A binder for this site has to cover an exposed patch of nonpolar side chains, mostly isoleucine, proline and phenylalanine, while accommodating the glutamines and loop backbone around it. Greasy surfaces reward a close fit, but polar groups need partners once they are shut away from water. The target was a DUF4242 domain-containing protein from a Chloroflexota bacterium, and the binder was a 94-residue minibinder. Every structure and outcome here was computed, with no binding measurements involved.

Target sequence: MLGDTTPGFSTGLSTLPDSLARRSAHNGRSVSLFIVDRIIPGLTVQQLGIAQHAMVESARRLGGNGARIRYIRSTLIPAQSRCLCLFEADHRNLVRTVNETAQFPFSRIDEALELATPLTVTAT

Starting binder: DKDVEFKFNLKVESDEVTEEEVKEEVKKLVRRLKKVFDKEPKSAEVKSVILTMNLQHALYKLLGKKFNVDVKEKDGVFRVKVTDDENEIEIKLR

Co-folded model of the target and the binder:
């Protein structure tokens, strides 16, 4: 009688969810998108540009240490004093670290999905 | 000169936060930023933006109000004036 078999830990090679997830994380598979949301009344576009450069530099340094994180863009909504910053990263904690290192305050960080514009076929 | 000096002239009318809590949160924030500036070199322009953003964000979170933040730098000393209609905070940061 074999009482202690754990099939889930030693199943076949090509169908394991853990193996697929690990390959996705390692082989350039899709990373998650995150939106950093902040309300900073009085912030100007020029000041936001300066903060943006600090945030990009923070992300670059963290990425140079092997972490997978990239700043993509910011969207300012002036009527709401609101700035939404989009990141691509393996984990929310990387995004938090970048923003904290840059001293760029935020209200929340949410994982996001991007719906692409339907493909437009170029003539010729 | 002292590293960080504050002057407060506050009229806090809130059921959620006291004047002393606002003072303490502002002091904590600015002292934390001072430590960050000491640890990692940043230009005066970058430091000014960091001061402005964090003060505006913190006071909006605490009081629900827009504050004007004016930062002037001379010879490594930052003088920060934070105001709205009824409140004034002056900060000197070396």
């Amino acid at each position: 009688m074999l009482g202690d078999t754990t099939p889930g830990f030693s199943t076949g090679l090509s169908t394991l969810p853990d193996s697929l997830a690990r390959r996705s994380a390692h082989n350039g598979r899709s990373v998650s998108l995150f939106i950093v949301d902040r309300i900073i009344p009085g912030l100007t576009v020029q000041q936001l540009g300066i903060a943006q450069h600090a945030m990009v530099e923070s992300a670059r340094r963290l990425g140079g240490n092997g972490a997978r994180i990239r700043y993509i863009r910011s969207t300012l909504i002036p009527a709401q004093s609101r700035c939404l910053c989009l990141f691509e990263a393996d984990h929310r904690n990387l995004v938090r670290t970048v923003n904290e290192t840059a001293q760029f305050p935020f209200s929340r960080i949410d994982e996001a999905l991007e719906l692409a514009t339907p493909l437009t076929v170029t003539a010729t | 000169d002292k590293d960080v000096e504050f002057k407060f002239n506050l009229k806090v009318e809130s059921d959620e936060v006291t004047e002393e809590e606002v003072k303490e949160e502002v002091k904590k924030l600015v002292r934390r930023l001072k430590k960050v500036f000491d640890k990692e070199p940043k230009s005066a322009e970058v430091k000014s933006v960091i001061l402005t953003m964090n003060l505006q964000h913190a006071l909006y979170k605490l009081l629900g109000k827009k504050f004007n933040v004016d930062v002037k730098e001379k010879d490594g000393v930052f003088r920060v004036k934070v105001t709205d209609d009824e409140n004034e905070i002056e900060i000197k940061l070396r």

The binder's second helix initially supplied most of the interface. Its Met53 lay among target Ile40, Leu43, Ala51, Phe104 and Pro105, and its Asn54 hydrogen-bonded to the backbone of target Gln103. From the first helix, Arg32 also bonded to Gln103. Each mutant was built on and compared with the baseline, the best design up to that point. Swaps always refer to binder residues.

With I50A+Y60P, the modelled interface deteriorated. Alanine at 50 scarcely reached target Gln103, where isoleucine had rested, and proline at 60 gave up the tyrosine's contacts with target Ile39 and Pro41. Proline may also have strained the helix.

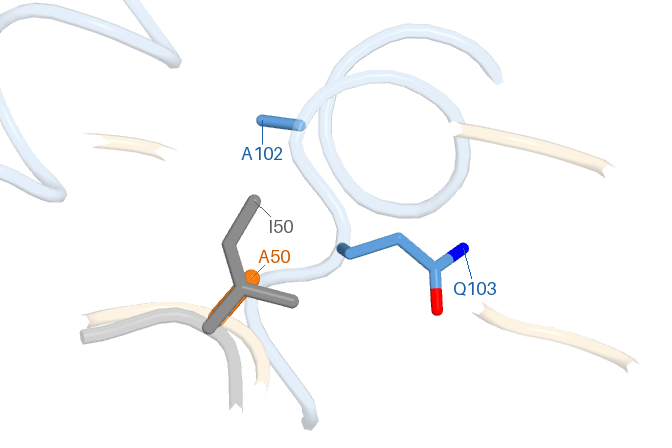
I50A is shown near target Ala102 and Gln103, with the old side chain gray, the new one orange and target residues blue. These views use one predicted model apiece and draw its polar contacts as dashes; the text goes by what most predictions agree on, which may be fewer bonds.

K42Y+M53V was predicted to bind better and became the baseline. In a binder loop, Lys42 had only grazed target Thr101, whereas tyrosine hydrogen-bonded to its backbone. Valine at 53 kept only Ile40 from the methionine's broad set of target contacts, and binder His57 now reached Ile40 too. The new bond may have outweighed the lost packing, or the smaller side chain may have let the helix settle.

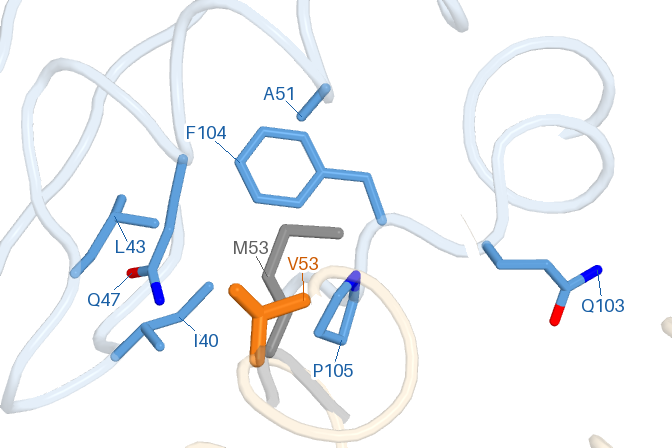
M53V is shown with target Ile40, Leu43, Ala51, Phe104 and Pro105.

The modelled interaction became much weaker with E45D+V53I. Shortening Glu45 to aspartate removed its steady contact with target Ile50. Isoleucine at 53 added target Phe104 and Pro105 to Ile40, so either the extra bulk did not help or it could not offset the change at 45.

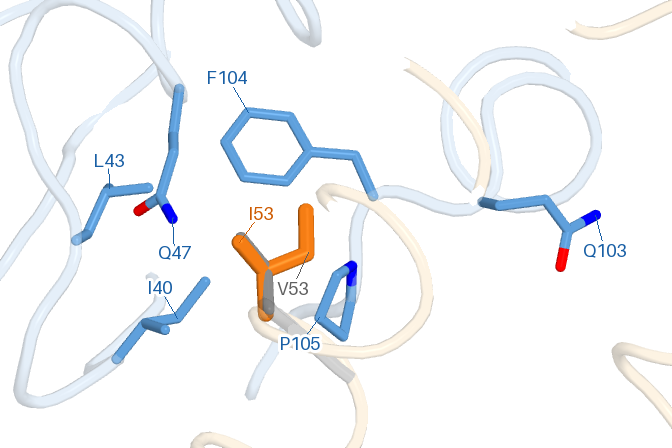
V53I is shown among target Ile40, Phe104 and Pro105.

Q56Y+H57A was far inferior by the score. Gln56 had lain against target Gly42, and tyrosine spread over Ile40 and Pro41 as well. Alanine at 57 kept target Pro105 but lost Ile40. Removing the histidine ring may have left a gap that the neighbouring tyrosine could not fill.

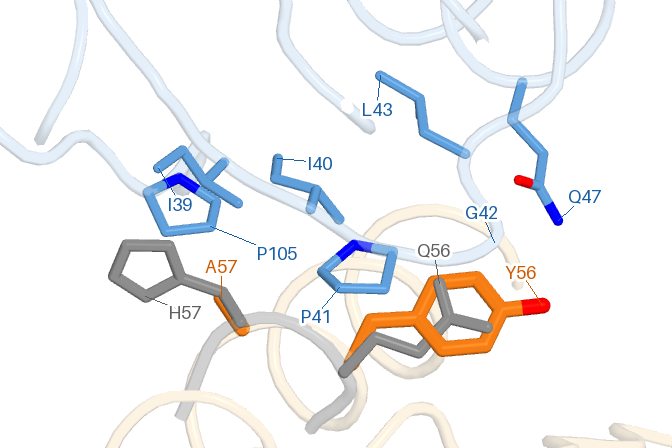
Q56Y+H57A is shown beside target Ile40, Pro41, Gly42 and Pro105.

L33Y+V36F, in the first helix, was predicted to impair binding greatly. Position 33 remained at the fringe of target Gln103, while phenylalanine at 36 extended the valine's Gln103 contact to Thr101. Binder Tyr42 lost its bond to the Thr101 backbone and lay against target Ala54 and Glu57, suggesting that the added bulk displaced it.

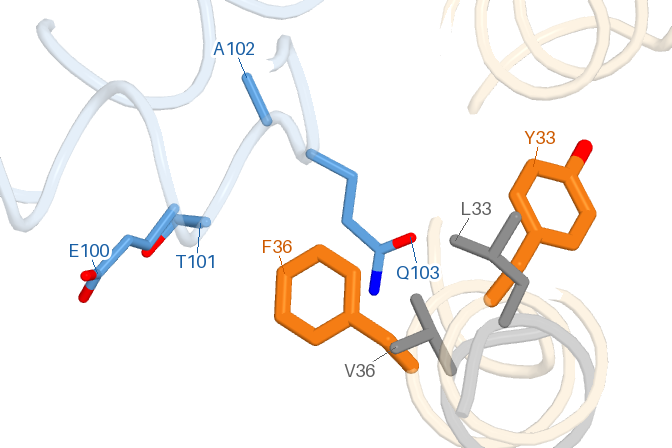
L33Y+V36F is shown near target Thr101 and Gln103.

T52D+Q56G left the score essentially unchanged, and the baseline stayed. Aspartate at 52 hydrogen-bonded to target Gln47, which threonine had hardly met. Glycine at 56 lost target Gly42 and only brushed Pro41. A gain and a loss may have cancelled.

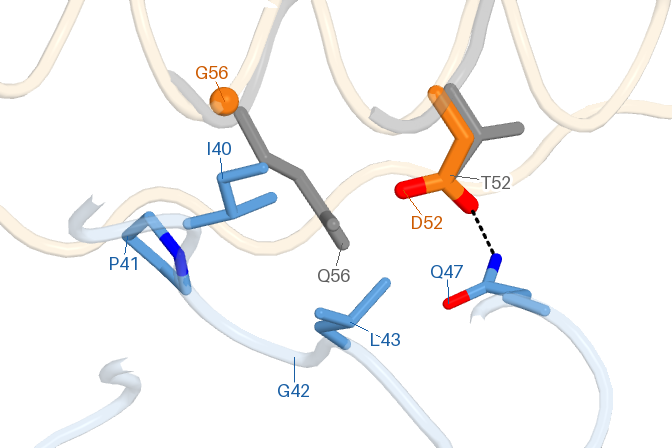
T52D+Q56G is shown with target Pro41, Gly42 and Gln47.

For L33E+Y60F, the modelled interface deteriorated sharply. Glutamate at 33 was as marginal to target Gln103 as leucine had been, and phenylalanine at 60 preserved the Ile39 and Pro41 contacts. The visible losses were elsewhere: binder Arg32 no longer bonded to Gln103, and Gln56 left target Gly42. The new acid may have distracted the adjacent arginine.

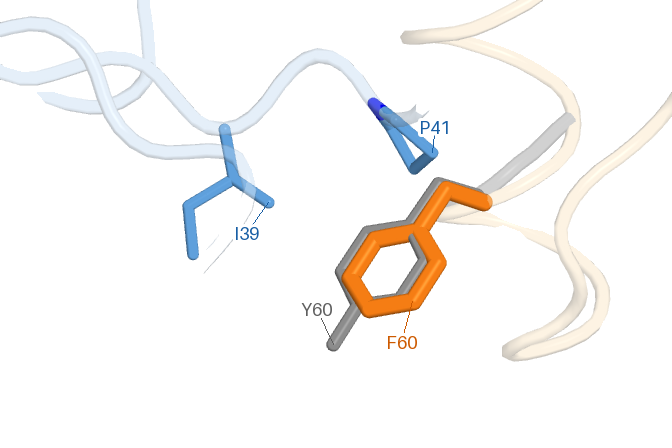
Y60F is shown next to target Ile39 and Pro41.

L33H+K66R was predicted to bind far worse. Histidine at 33 reached target Gln103 and hydrogen-bonded to it, while arginine at loop position 66 lay against target Pro41 as lysine had. However, binder Arg32 lost its own Gln103 bond, and Gln56 and His57 lost target Gly42 and Ile40, respectively. The new bond apparently did not repay these losses.

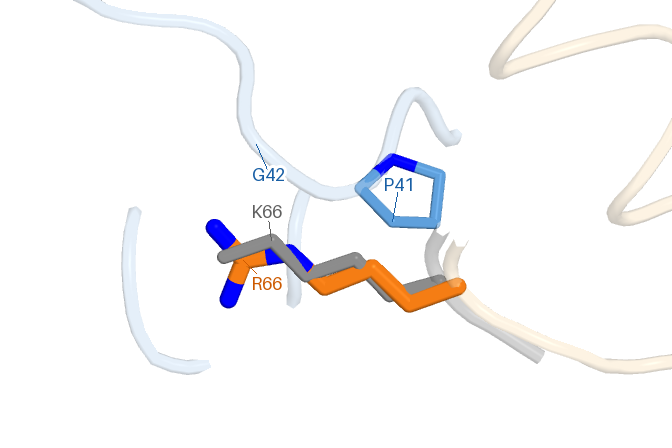
K66R is shown beside target Pro41 and Gly42.

N54D+Y60F greatly weakened the modelled interaction. No reliable binding arrangement emerged, so the new contacts could not be read. Asparagine can donate a hydrogen bond to a backbone carbonyl and aspartate normally cannot, which may have cost position 54 its link to target Gln103. Phenylalanine at 60 had been compatible with a defined complex before, pointing suspicion toward the aspartate.

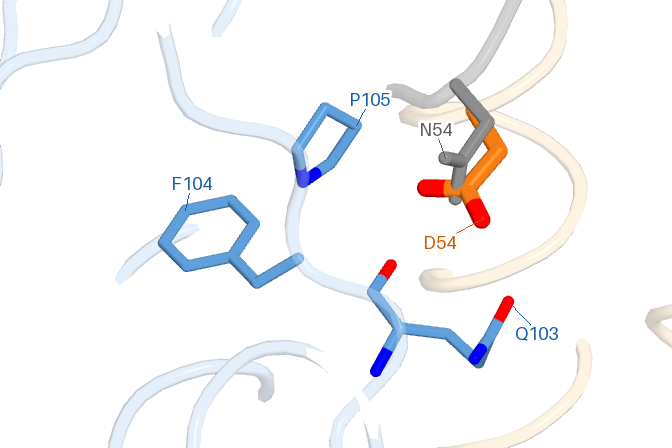
N54D is shown with target Gln103, Phe104 and Pro105.

By the score, V53G+N54H was markedly inferior. Histidine at 54 retained target Pro105 and the Gln103 backbone bond, and added a bond to that side chain. Glycine at 53 only skimmed target Ile40, binder His57 lost Ile40, and Arg32 lost its Gln103 bond. Glycine may have both hollowed the nonpolar centre and loosened the helix.

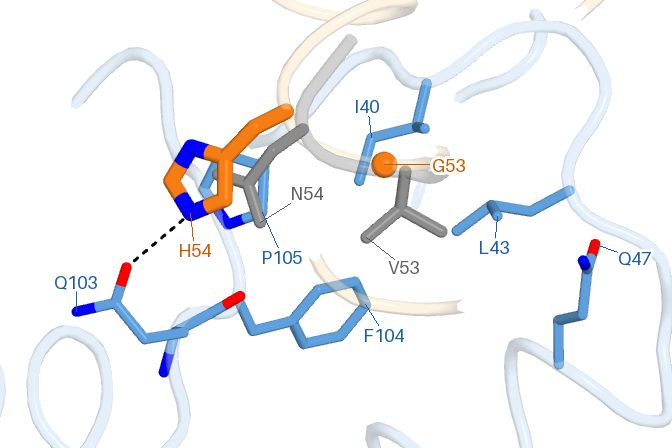
V53G+N54H is shown among target Ile40, Leu43, Gln103 and Pro105.

The conservative pair L33M+V46I was predicted to impair binding severely. Before and after, position 33 made only glancing contact with target Gln103, as did position 46 with target Ile50. Binder Arg32 again lost its hydrogen bond, but the contacts otherwise did little to explain so large an effect.

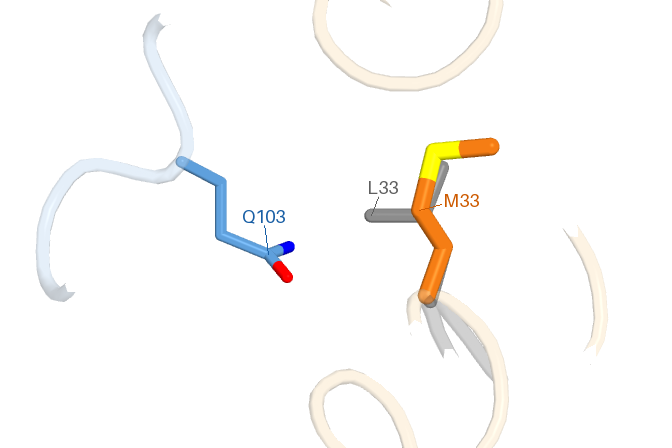
L33M is shown near target Gln103.

With I50T+N54K, predicted binding was much worse, and the binder could not be placed with confidence. Threonine offered less nonpolar surface than the isoleucine that had met target Gln103. Lysine put a long, charged chain where asparagine had fitted between the Gln103 backbone and Pro105. Either could have disrupted the fit.

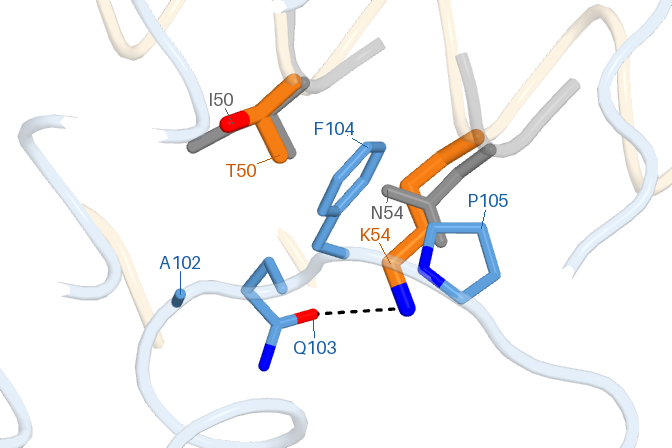
I50T+N54K is shown with target Ala102, Gln103, Phe104 and Pro105.

The modelled interface deteriorated heavily with Q56Y+Y60F. Tyrosine at 56 again covered target Ile40, Pro41 and Gly42, while phenylalanine at 60 kept Pro41 but lost Ile39. Both mutants containing Tyr56 had now fared badly, hinting that a broad ring suited this loop poorly, although other swaps accompanied it.

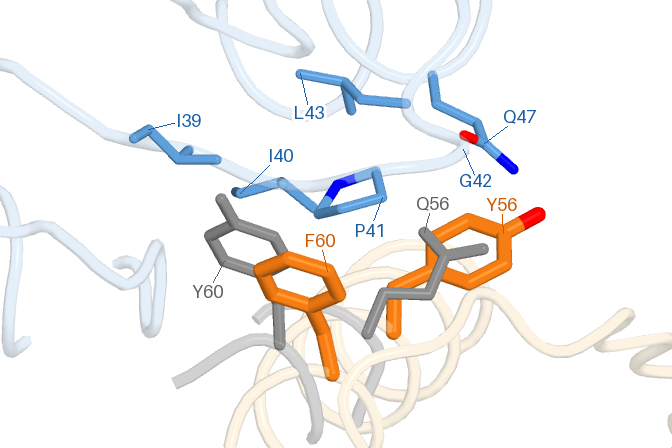
Q56Y+Y60F is shown along target Ile39, Ile40, Pro41 and Gly42.

L33R+V49A made the modelled interaction weaker. Arginine at 33 gained a hydrogen bond to target Gln103 while binder Arg32 lost one, apparently a mere exchange. Alanine at 49 still touched target Ile50 but no longer reached Gln47, leaving that target helix less covered.

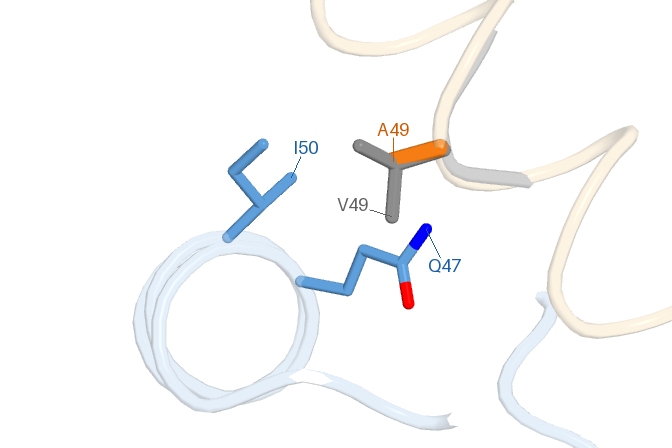
V49A is shown facing target Gln47 and Ile50.

I50V+Y60F was inferior by the score, although valine still met target Gln103 and phenylalanine still met Ile39 and Pro41. Binder His57 traded target Ile40 for Phe106 and a bond to the Ile39 backbone. These contacts gave no clear cause, but every mutant with Phe60 had lost ground, so the tyrosine hydroxyl may have mattered.

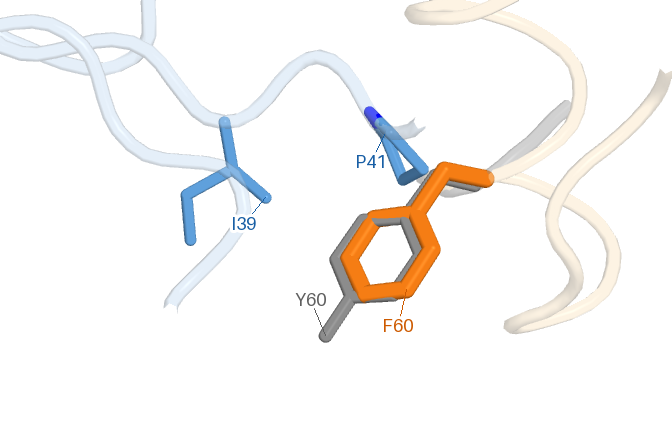
Y60F is shown against target Ile39 and Pro41.

T52D+Q56K was predicted to improve binding, and both swaps entered the baseline. Aspartate at 52 again bonded to target Gln47, while lysine at 56 lay against target Pro41 in place of the glutamine's Gly42 contact. Since T52D+Q56G had been neutral, lysine was preferable to glycine in this setting. Its methylenes could cover the proline, and its charge might have stabilised the helix by pairing with Asp52 one turn away.

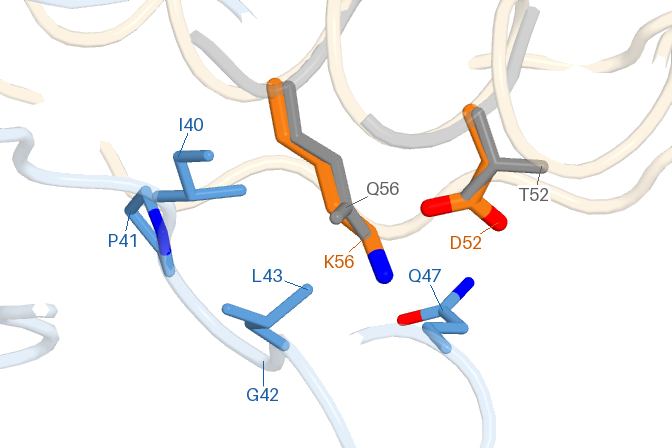
T52D+Q56K is shown with target Pro41, Gly42 and Gln47.

V36G+I50E was predicted to bind worse than this new baseline. Glycine at 36 nearly lost the valine's contact with target Gln103. Glutamate at 50 kept its contact there and added a hydrogen bond, but binder Arg32 lost its bond. Even a salt bridge from binder Glu40 to target Arg61 seemingly failed to compensate.

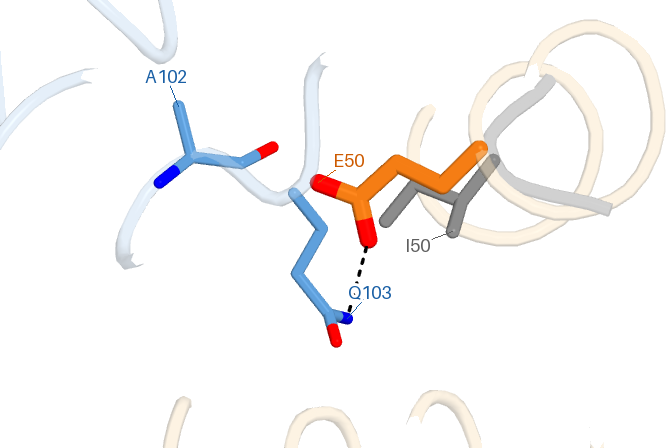
I50E is shown beside target Ala102 and Gln103.

The best design overall carried K42Y+T52D+M53V+Q56K. It was predicted to bind far better than the starting binder, and its interface was modelled with confidence.

Final binder: DKDVEFKFNLKVESDEVTEEEVKEEVKKLVRRLKKVFDKEPYSAEVKSVILDVNLKHALYKLLGKKFNVDVKEKDGVFRVKVTDDENEIEIKLR

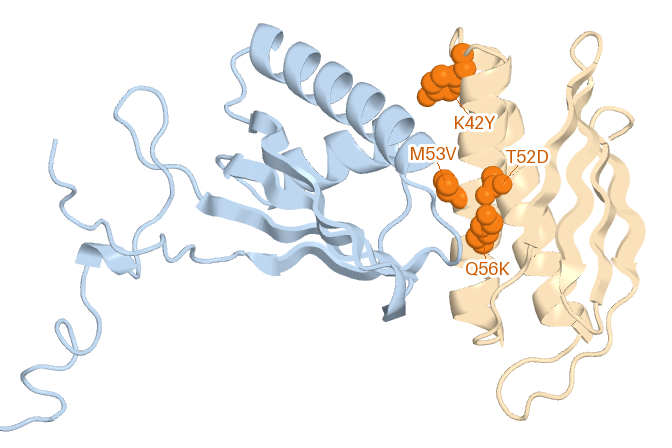
The whole final complex is shown with the target pale blue, the binder pale orange and the side chains that differ from the start as orange spheres.

Because swaps came in pairs, preferences at single positions remained inferences. Along the target's Ile39 to Pro41 stretch, the predictions favored a compact valine at binder position 53 against Ile40, lysines at 56 and 66 against Pro41, and Tyr60 over Ile39 and Pro41. Binder His57 linked the Ile39 backbone to Pro105 and Phe106. At the target's Gln47 and Ile50, they favored binder Val49, an acceptor such as Asp52 for the glutamine, and the reach of Glu45 for the isoleucine.

Around target Gln103, the predictions favored nonpolar support from binder Val36 and Ile50, a hydrogen bond from Arg32, and a small neutral backbone partner in Asn54, with Tyr42 bonding to the nearby Thr101 backbone. They argued against charge at 54, aromatic bulk at 36 or 56, glycine at 36 or 53, and replacing Leu33, Ile50 or Tyr60. Extra hydrogen bonds to Gln103 never accompanied an improvement, and each came with the loss of the one from Arg32.